Substitutions in a minibinder against a bacterial DUF4440 protein

The starting design was a 92-residue minibinder, built largely of strands, modelled against a bacterial DUF4440 domain-containing protein.

Target sequence: MTFADALAEMTEAVAADFAETSAYDHPDLASAPVRVRAVWGAVEVAELGSGFVADTCEVLVPEADLADLAGTLSPRRRATLTRYPDDLDGGSETWEVESFRREAGMWRLRVERNVRPLARR

Starting design: STYDFTTYTYKINDPDALPALRDMKKNPDQKSFAIVRDKDGNIVALFLPLGKDKTPKYALLPDGDDVIKFDLKGLSKPPDLELQIITITKVN

Co-folded model of the target and the binder:
Amino acid sequence: MTFADALAEMTEAVAADFAETSAYDHPDLASAPVRVRAVWGAVEVAELGSGFVADTCEVLVPEADLADLAGTLSPRRRATLTRYPDDLDGGSETWEVESFRREAGMWRLRVERNVRPLARR
Amino acid sequence: STYDFTTYTYKINDPDALPALRDMKKNPDQKSFAIVRDKDGNIVALFLPLGKDKTPKYALLPDGDDVIKFDLKGLSKPPDLELQIITITKVN
């Protein structure tokens, strides 16, 4: 067993236990959105500075699921990740990818939606 | 389902590093894995799960299938290495 094989087995086990099918898209893709396995973290409200807030979430996606798409994560940050919660009865939630880093054979994405002004007091 | 992602980072010679590594499998509702990074962020070791009731004692090194015994005295000599423990826990 190589180191790369062991890392891949570990990331596959994480995906098998926790991931849900999600859709990755970017304006530069010529194709339909690509299916990926995504482990969705808890939604938090984050202050962005300058009086704005957003809903934010951390998401893990196996590197293998984005291997051919990693270039679309780079400097434009226009990638989206869409989630299909069961309670939406065929609906979806689309999040914008704001930053990303590698983490143990996974991409760790920070995604945001609903950017809005901070409520006045 | 929604998950909490917690990353704990230790200098490899931190006295809390081994206890944290031993505690990786205490909660049945979570999965943990551990990696060692150098100062440039490269993964230089991966700790294998040792199954139920066992502390991880061996690491795979990137330049082969080398397995070394995990011994904090041996690991504390390269102080520029960092241990990261990533824990995924279901929150609802």
């Amino acid at each position: 067993m190589t180191f790369a094989d062991a890392l891949a087995e570990m990331t596959e086990a994480v995906a098998a236990d926790f991931a849900e099918t999600s859709a990755y898209d970017h304006p530069d893709l010529a194709s339909a959105p690509v299916r990926v396995r995504a482990v969705w973290g808890a939604v938090e409200v984050a202050e962005l500075g300058s009086g704005f807030v957003a809903d934010t979430c951390e998401v893990l996606v196996p590197e293998a699921d984005l291997a051919d798409l990693a270039g679309t994560l780079s400097p434009r940050r226009r990638a989206t990740l869409t989630r299909y919660p069961d309670d939406l009865d065929g609906g979806s939630e689309t999040w914008e990818v704001e930053s990303f880093r590698r983490e143990a054979g996974m991409w760790r994405l920070r995604v945001e939606r609903n950017v809005r002004p901070l409520a006045r007091r | 389902s929604t998950y909490d992602f917690t990353t704990y980072t230790y200098k490899i010679n931190d006295p809390d590093a081994l206890p944290a590594l031993r505690d990786m499998k205490k909660n049945p509702d979570q999965k943990s894995f551990a990696i060692v990074r150098d100062k440039d962020g490269n993964i230089v070791a991966l700790f294998l799960p040792l199954g139920k009731d066992k502390t991880p004692k061996y690491a795979l090194l990137p330049d082969g299938d080398d397995v070394i015994k995990f011994d904090l005295k041996g690991l504390s000599k390269p102080p520029d290495l960092e241990l990261q423990i990533i824990t995924i826990t279901k929150v609802n």

The binder's first strand lay along the target's, with Tyr3 making backbone hydrogen bonds to target Trp40 and Ala42. Binder Phe33 and Leu46 covered a hydrophobic helical face containing target Phe3, Leu7, Met10 and Val14. All structures and changes in binding described here were computed, and none was measured.

The first mutant combined serine 1 to glutamine, phenylalanine 33 to alanine and aspartate 65 to alanine. The serine's backbone had bonded to target Arg83, the phenylalanine had covered target Met10, Val14 and Ala104, and the aspartate had grazed the target's N-terminus. It was predicted to bind worse than the start, and the model could not place it reliably. Removing the ring may have left a hollow, though no substitution was tested alone.

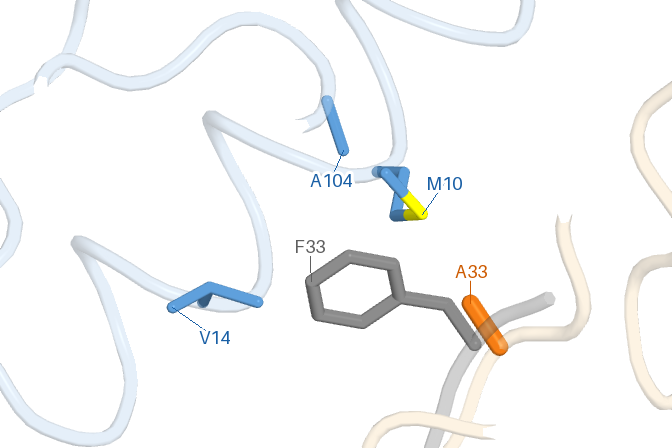
Phenylalanine 33 to alanine near target Met10, Val14 and Ala104, with the old side chain gray, the new one orange and the target's residues blue. Each close-up shows one of several predicted models, with close polar atoms joined by dashes; the text follows the consensus of the predictions, so the two can differ.

Proline 62 to lysine changed a strand residue resting on target Phe3. This mutant ranked better and became the current lead. Lysine kept the contact, and binder Asp65 gained a backbone hydrogen bond to that same phenylalanine. Proline constrains a strand, so its removal may have let the nearby loop settle.

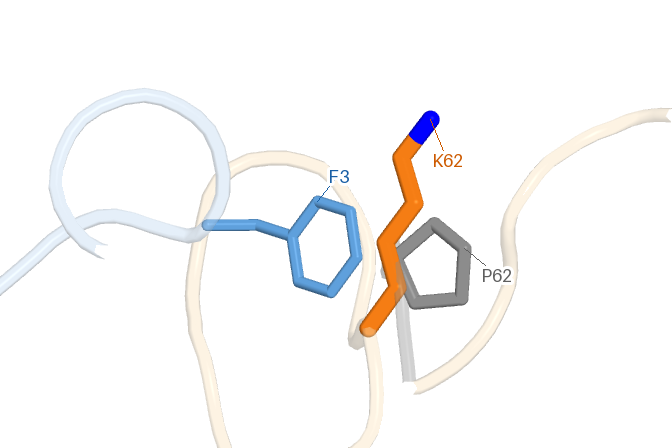
Proline 62 to lysine beside target Phe3.

Next came lysine 31 to histidine, phenylalanine 33 to valine and aspartate 65 to valine. The lysine had formed a salt bridge with target Asp17, while the other two had met target Met10, Val14, Ala104 and Phe3. The result was a poorer predicted binder. Histidine hydrogen-bonded to target Asp17, but Val33 fell short of target Val14 and position 65 lost its backbone bond. Either loss could have mattered.

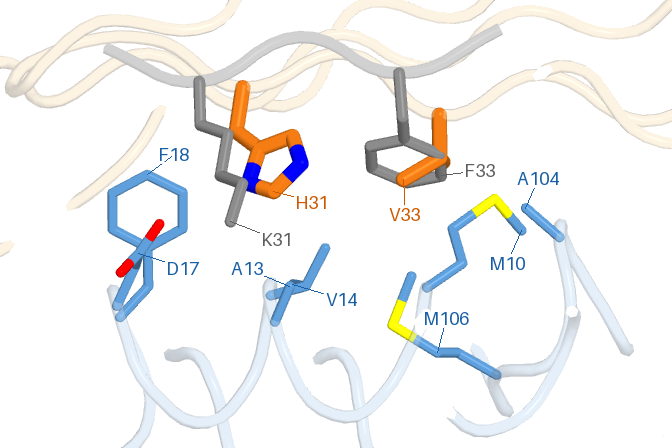
Lysine 31 to histidine and phenylalanine 33 to valine, near target Met10, Val14, Asp17 and Phe18.

Lysine 31 to serine, made alone, shortened the side chain that reached target Asp17 and Phe18. It was predicted to weaken binding. Serine still touched the target's ring, and binder Lys26 took over the salt bridge, so the cost may have lain in serine's small nonpolar surface.

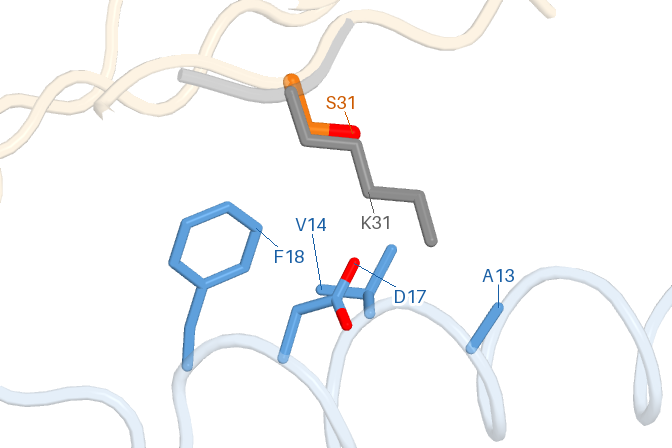
Lysine 31 to serine near target Asp17 and Phe18.

Alanine 45 to tyrosine enlarged a strand residue that only brushed target Phe3. It ranked worse than the current lead. The tyrosine found no lasting contact and binder Ile35 left target Met10, suggesting that the added bulk only disturbed its neighbors.

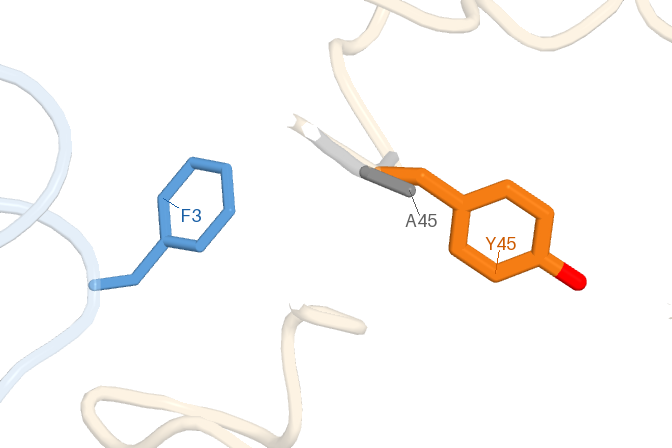
Alanine 45 to tyrosine near target Phe3.

Another mutant joined lysine 31 to glutamate, leucine 48 to tyrosine and lysine 73 to glutamate. Binder Lys31 had paired with target Asp17, Leu48 had leaned on target Met10, and Lys73 had no regular partner. The combination was predicted to bind better, and all three were kept. Tyr48 packed against target Glu9 and Met10 and hydrogen-bonded to the glutamate. Glu31 put a like charge near target Asp17, but binder Lys26 again supplied a salt bridge. The tyrosine plausibly helped, though its share was not isolated.

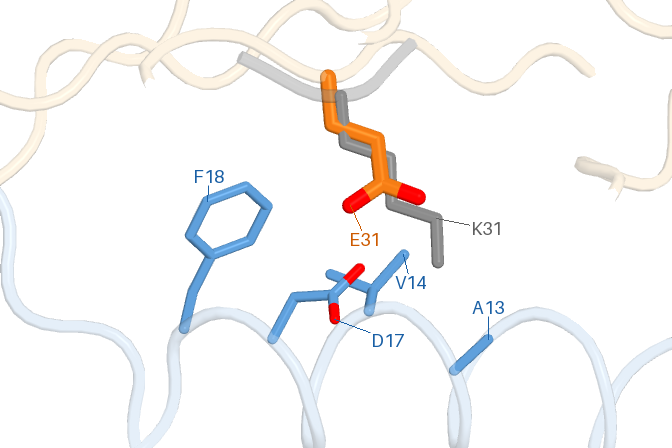
Lysine 31 to glutamate near target Asp17 and Phe18.

Threonine 2 to tyrosine and tyrosine 3 to phenylalanine came with leucine 46 to methionine and tyrosine 48 to lysine. The first pair had met target Phe18, Val39, Trp40 and Ala42, and the second had lined the target's first helix. This mutant was far less likely to bind, by the model, and had no dependable placement. Disturbing both patches at once may have been too much.

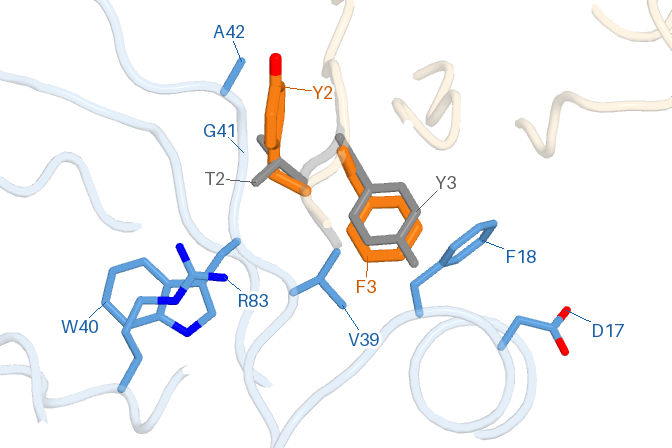
Threonine 2 to tyrosine and tyrosine 3 to phenylalanine, near target Phe18, Val39, Trp40 and Ala42.

Lysine 62 to phenylalanine revisited a position lying against target Phe3. It ranked far worse. The ring touched target Phe3 and Ala6, but binder Val67 lost its hold on that phenylalanine. A rigid ring may have crowded a spot that flexible lysine could fit.

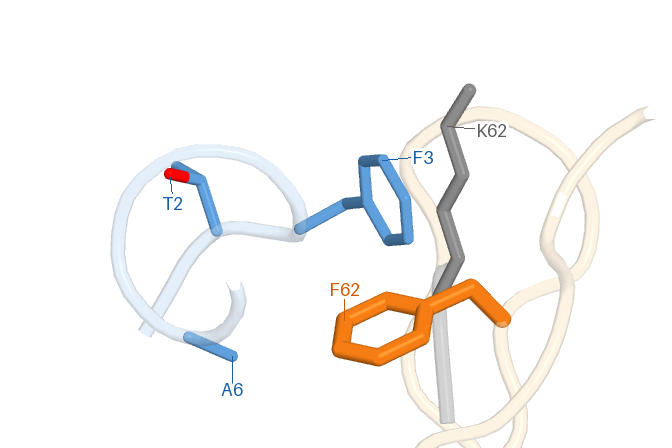
Lysine 62 to phenylalanine near target Phe3 and Ala6.

Arginine 37 to tryptophan replaced a residue skimming target Arg102, Glu103 and Ala104. Binding was predicted to weaken. Tryptophan only grazed target Ala104, which gained binder Ile86 as a partner and lost Ile43. That exchange did not clearly explain the result.

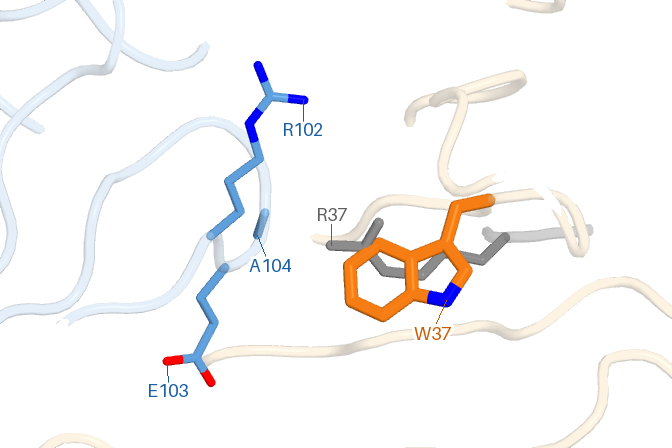
Arginine 37 to tryptophan near target Arg102, Glu103 and Ala104.

Tyrosine 3 to tryptophan, phenylalanine 5 to tryptophan and leucine 61 to phenylalanine were tried together. The tyrosine had covered target Phe18 and Val39, the phenylalanine had reached across to target Leu60 and Arg108, and the leucine had brushed target Phe3. They gave a much poorer predicted binder. Both tryptophans kept the old contacts and added to them, but binder Ser1 lost its bond to target Arg83. The larger rings may have strained the strand pairing.

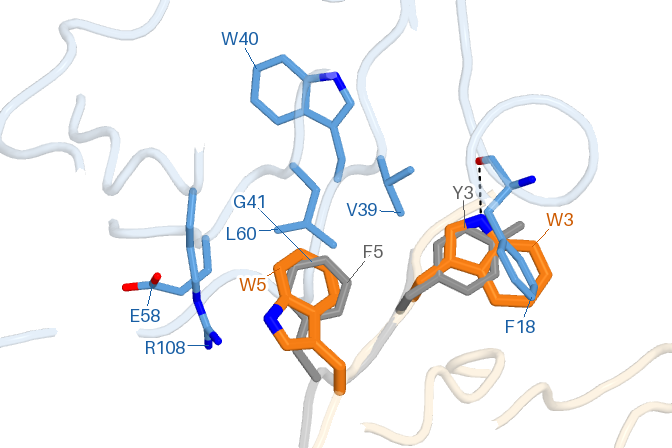
Tyrosine 3 to tryptophan and phenylalanine 5 to tryptophan, near target Phe18, Val39, Leu60 and Arg108.

Leucine 46 to asparagine altered a residue nestled against target Phe3, Ala6 and Leu7. The mutant was predicted to bind worse. Asparagine touched target Phe3, Leu7 and Met10, an oily setting that probably could not repay its amide for leaving water.

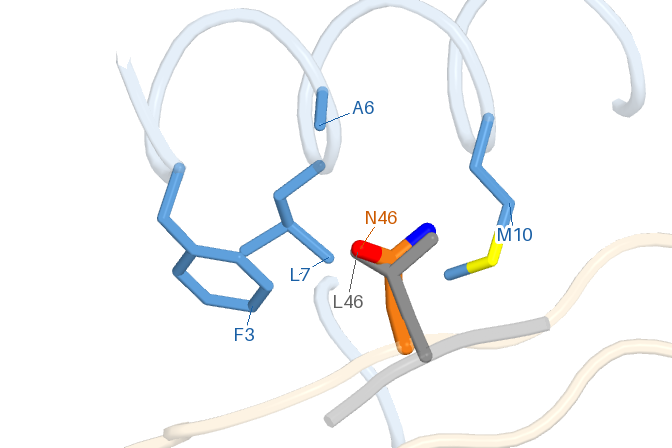
Leucine 46 to asparagine among target Phe3, Ala6, Leu7 and Met10.

Valine 67 to alanine trimmed a side chain touching target Met1 and Phe3. It was predicted to strengthen binding and was carried forward. Alanine still met target Phe3 and gained a backbone hydrogen bond to target Met1, perhaps because the chains could now approach more closely.

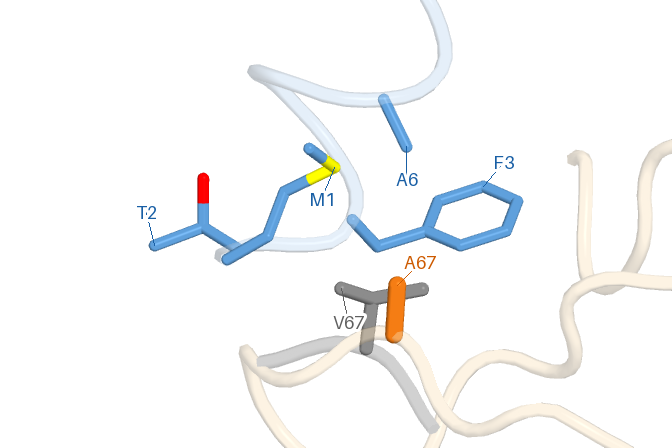
Valine 67 to alanine near target Met1 and Phe3.

Phenylalanine 5 to isoleucine was paired with glutamine 84 to serine. The ring had spread over target Val39, Gly41, Glu58, Val59, Leu60 and Arg108, whereas the glutamine had hardly reached target Glu103. The pair ranked better and both stayed. Ile5 packed on target Gly41 and Leu60 and bonded through its backbone to target Arg108, while Ser84 made no steady contact. A compact, strand-favoring residue may have fitted better, though the serine could also have contributed.

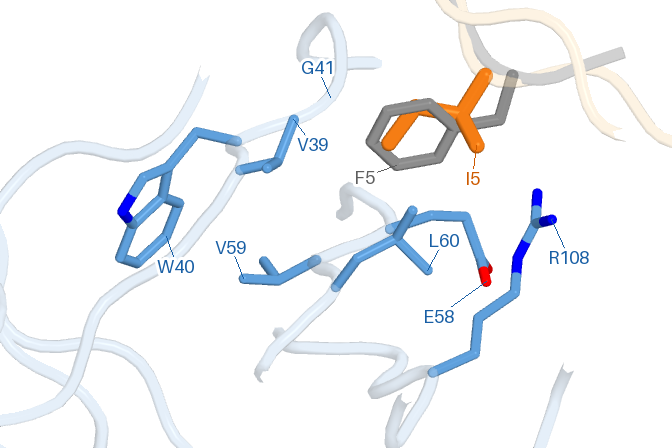
Phenylalanine 5 to isoleucine near target Gly41, Leu60 and Arg108.

Valine 44 to isoleucine, alanine 45 to proline, leucine 50 to alanine and lysine 62 to arginine followed. Of these, only the lysine had sat firmly on the target, at its Phe3. The mutant ranked far worse, with no trustworthy binding arrangement. Proline cannot donate a backbone hydrogen bond and may have broken its strand, but the other substitutions remained suspects.

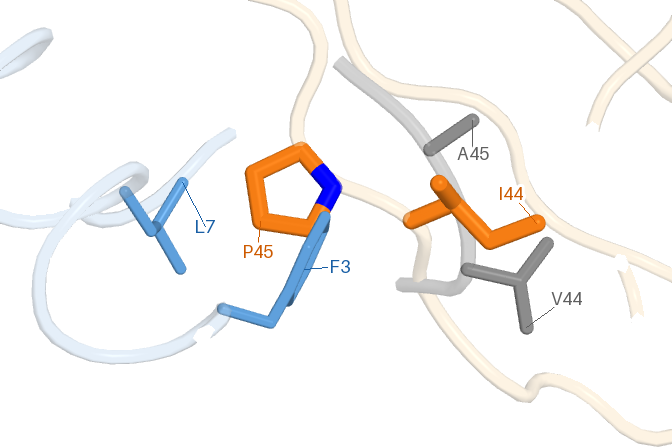
Valine 44 to isoleucine and alanine 45 to proline, laid onto the earlier design's pose near target Phe3 and Leu7.

Leucine 60 to proline changed a binder strand residue that lightly touched target Met1, Phe3 and Ala6. It was predicted to bind much worse. Binder Asp65 and Ala67 both lost their backbone bonds to the target's N-terminus, suggesting that proline distorted the strand supporting them.

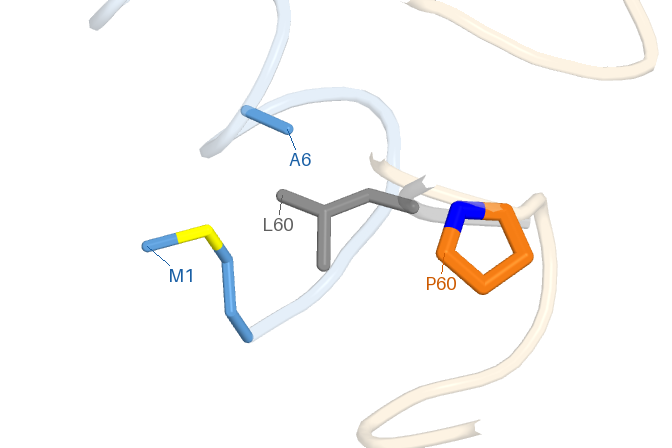
Binder leucine 60 to proline near target Met1 and Ala6.

Glutamine 30 to histidine, glutamate 31 to valine, isoleucine 35 to valine and phenylalanine 47 to valine made up another mutant. The glutamine and phenylalanine had grazed target Phe18 and Met10 respectively, the glutamate had sat by target Asp17 and Phe18, and the isoleucine had touched target Ala104. This was a better predicted binder and became the current lead. Val31 kept target Phe18 without the like charge, and binder Phe33 reached target Met106. Relief of repulsion was a plausible, unproven cause.

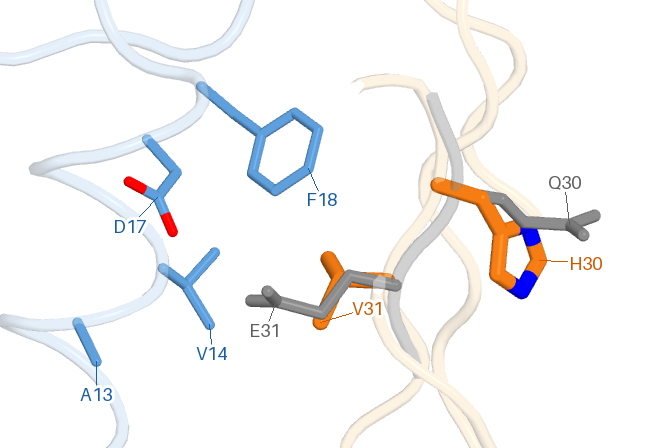
Glutamine 30 to histidine and glutamate 31 to valine, near target Asp17 and Phe18.

Valine 47 to isoleucine lengthened a residue that scarcely met target Met10. It ranked about the same and was not adopted. The contact stayed marginal, so the extra carbon apparently had little to meet.

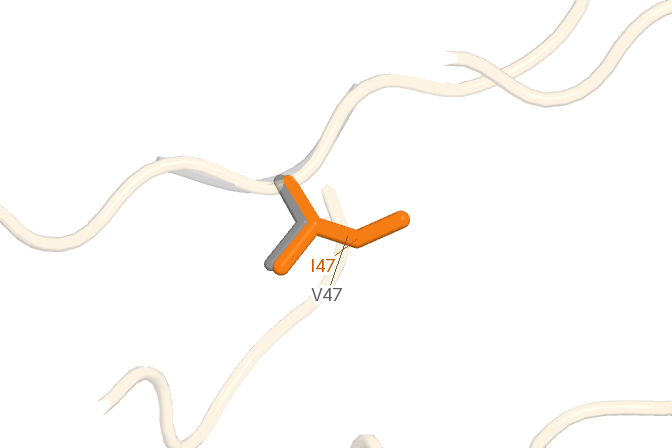
Valine 47 to isoleucine, with no target residue near enough to draw.

Isoleucine 5 to phenylalanine was combined with isoleucine 43 to valine, valine 47 to alanine and aspartate 65 to threonine. Binder Ile5 and Asp65 had made backbone bonds to target Arg108 and Phe3, Ile43 had touched target Phe3 and Ala104, and Val47 had skimmed target Met10. Predicted binding weakened greatly. Both backbone bonds vanished, Val43 missed target Ala104, and binder Thr7 released target Glu103. The losses probably added up.

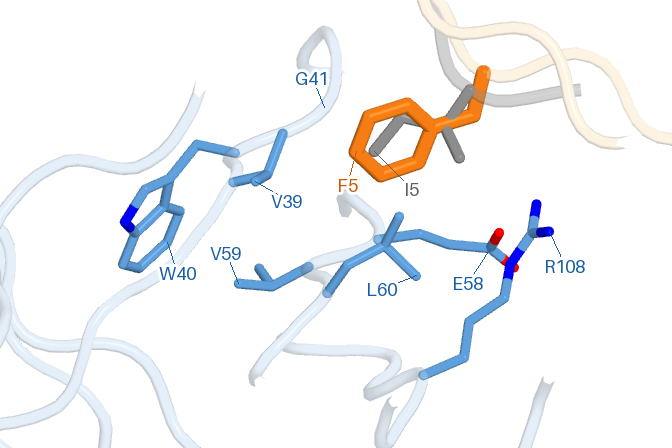
Isoleucine 5 to phenylalanine near target Val39, Gly41, Leu60 and Arg108.

The best design overall was the one that introduced His30, Val31, Val35 and Val47, retaining Ile5, Tyr48, Lys62, Ala67, Glu73 and Ser84. It ranked far better than the start, with a confidently modelled interface.

Final design: STYDITTYTYKINDPDALPALRDMKKNPDHVSFAVVRDKDGNIVALVYPLGKDKTPKYALLKDGDDAIKFDLEGLSKPPDLELSIITITKVN

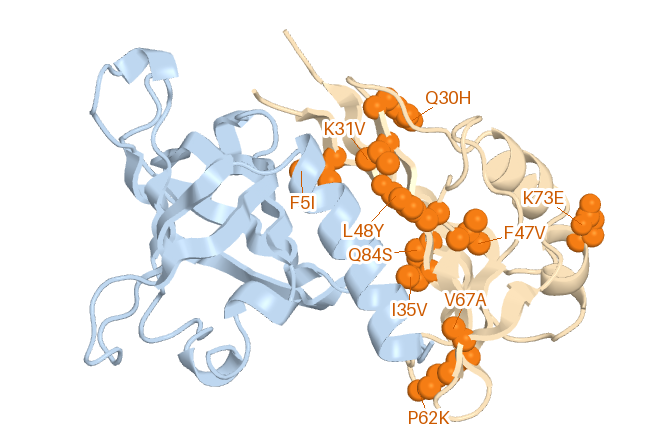
The whole final complex, with the target pale blue, the binder pale orange and side chains differing from the start as orange spheres.

Along the target's strands, the predictions favored binder Tyr3 pairing with target Trp40 and Ala42, compact Ile5 on target Val39 and Leu60, and polar Thr7 bonding to target Glu103 and Arg108. Over the helical face, they favored hydrophobic cover: Leu46 on target Phe3 and Leu7, the rings of Phe33 and Tyr48 on target Met10 and Val14, and Val31 and Ile88 on target Phe18, with Lys26 answering target Asp17. At the target's N-terminus, they favored flexible Lys62, small Ala67, and backbone bonds from positions 65 and 67. They argued against proline in the binder's strands, a polar residue at 46, and bulky rings at 37, 45 or 62. Mutants that shrank position 33 or enlarged position 5 also ranked worse, although those substitutions never came alone.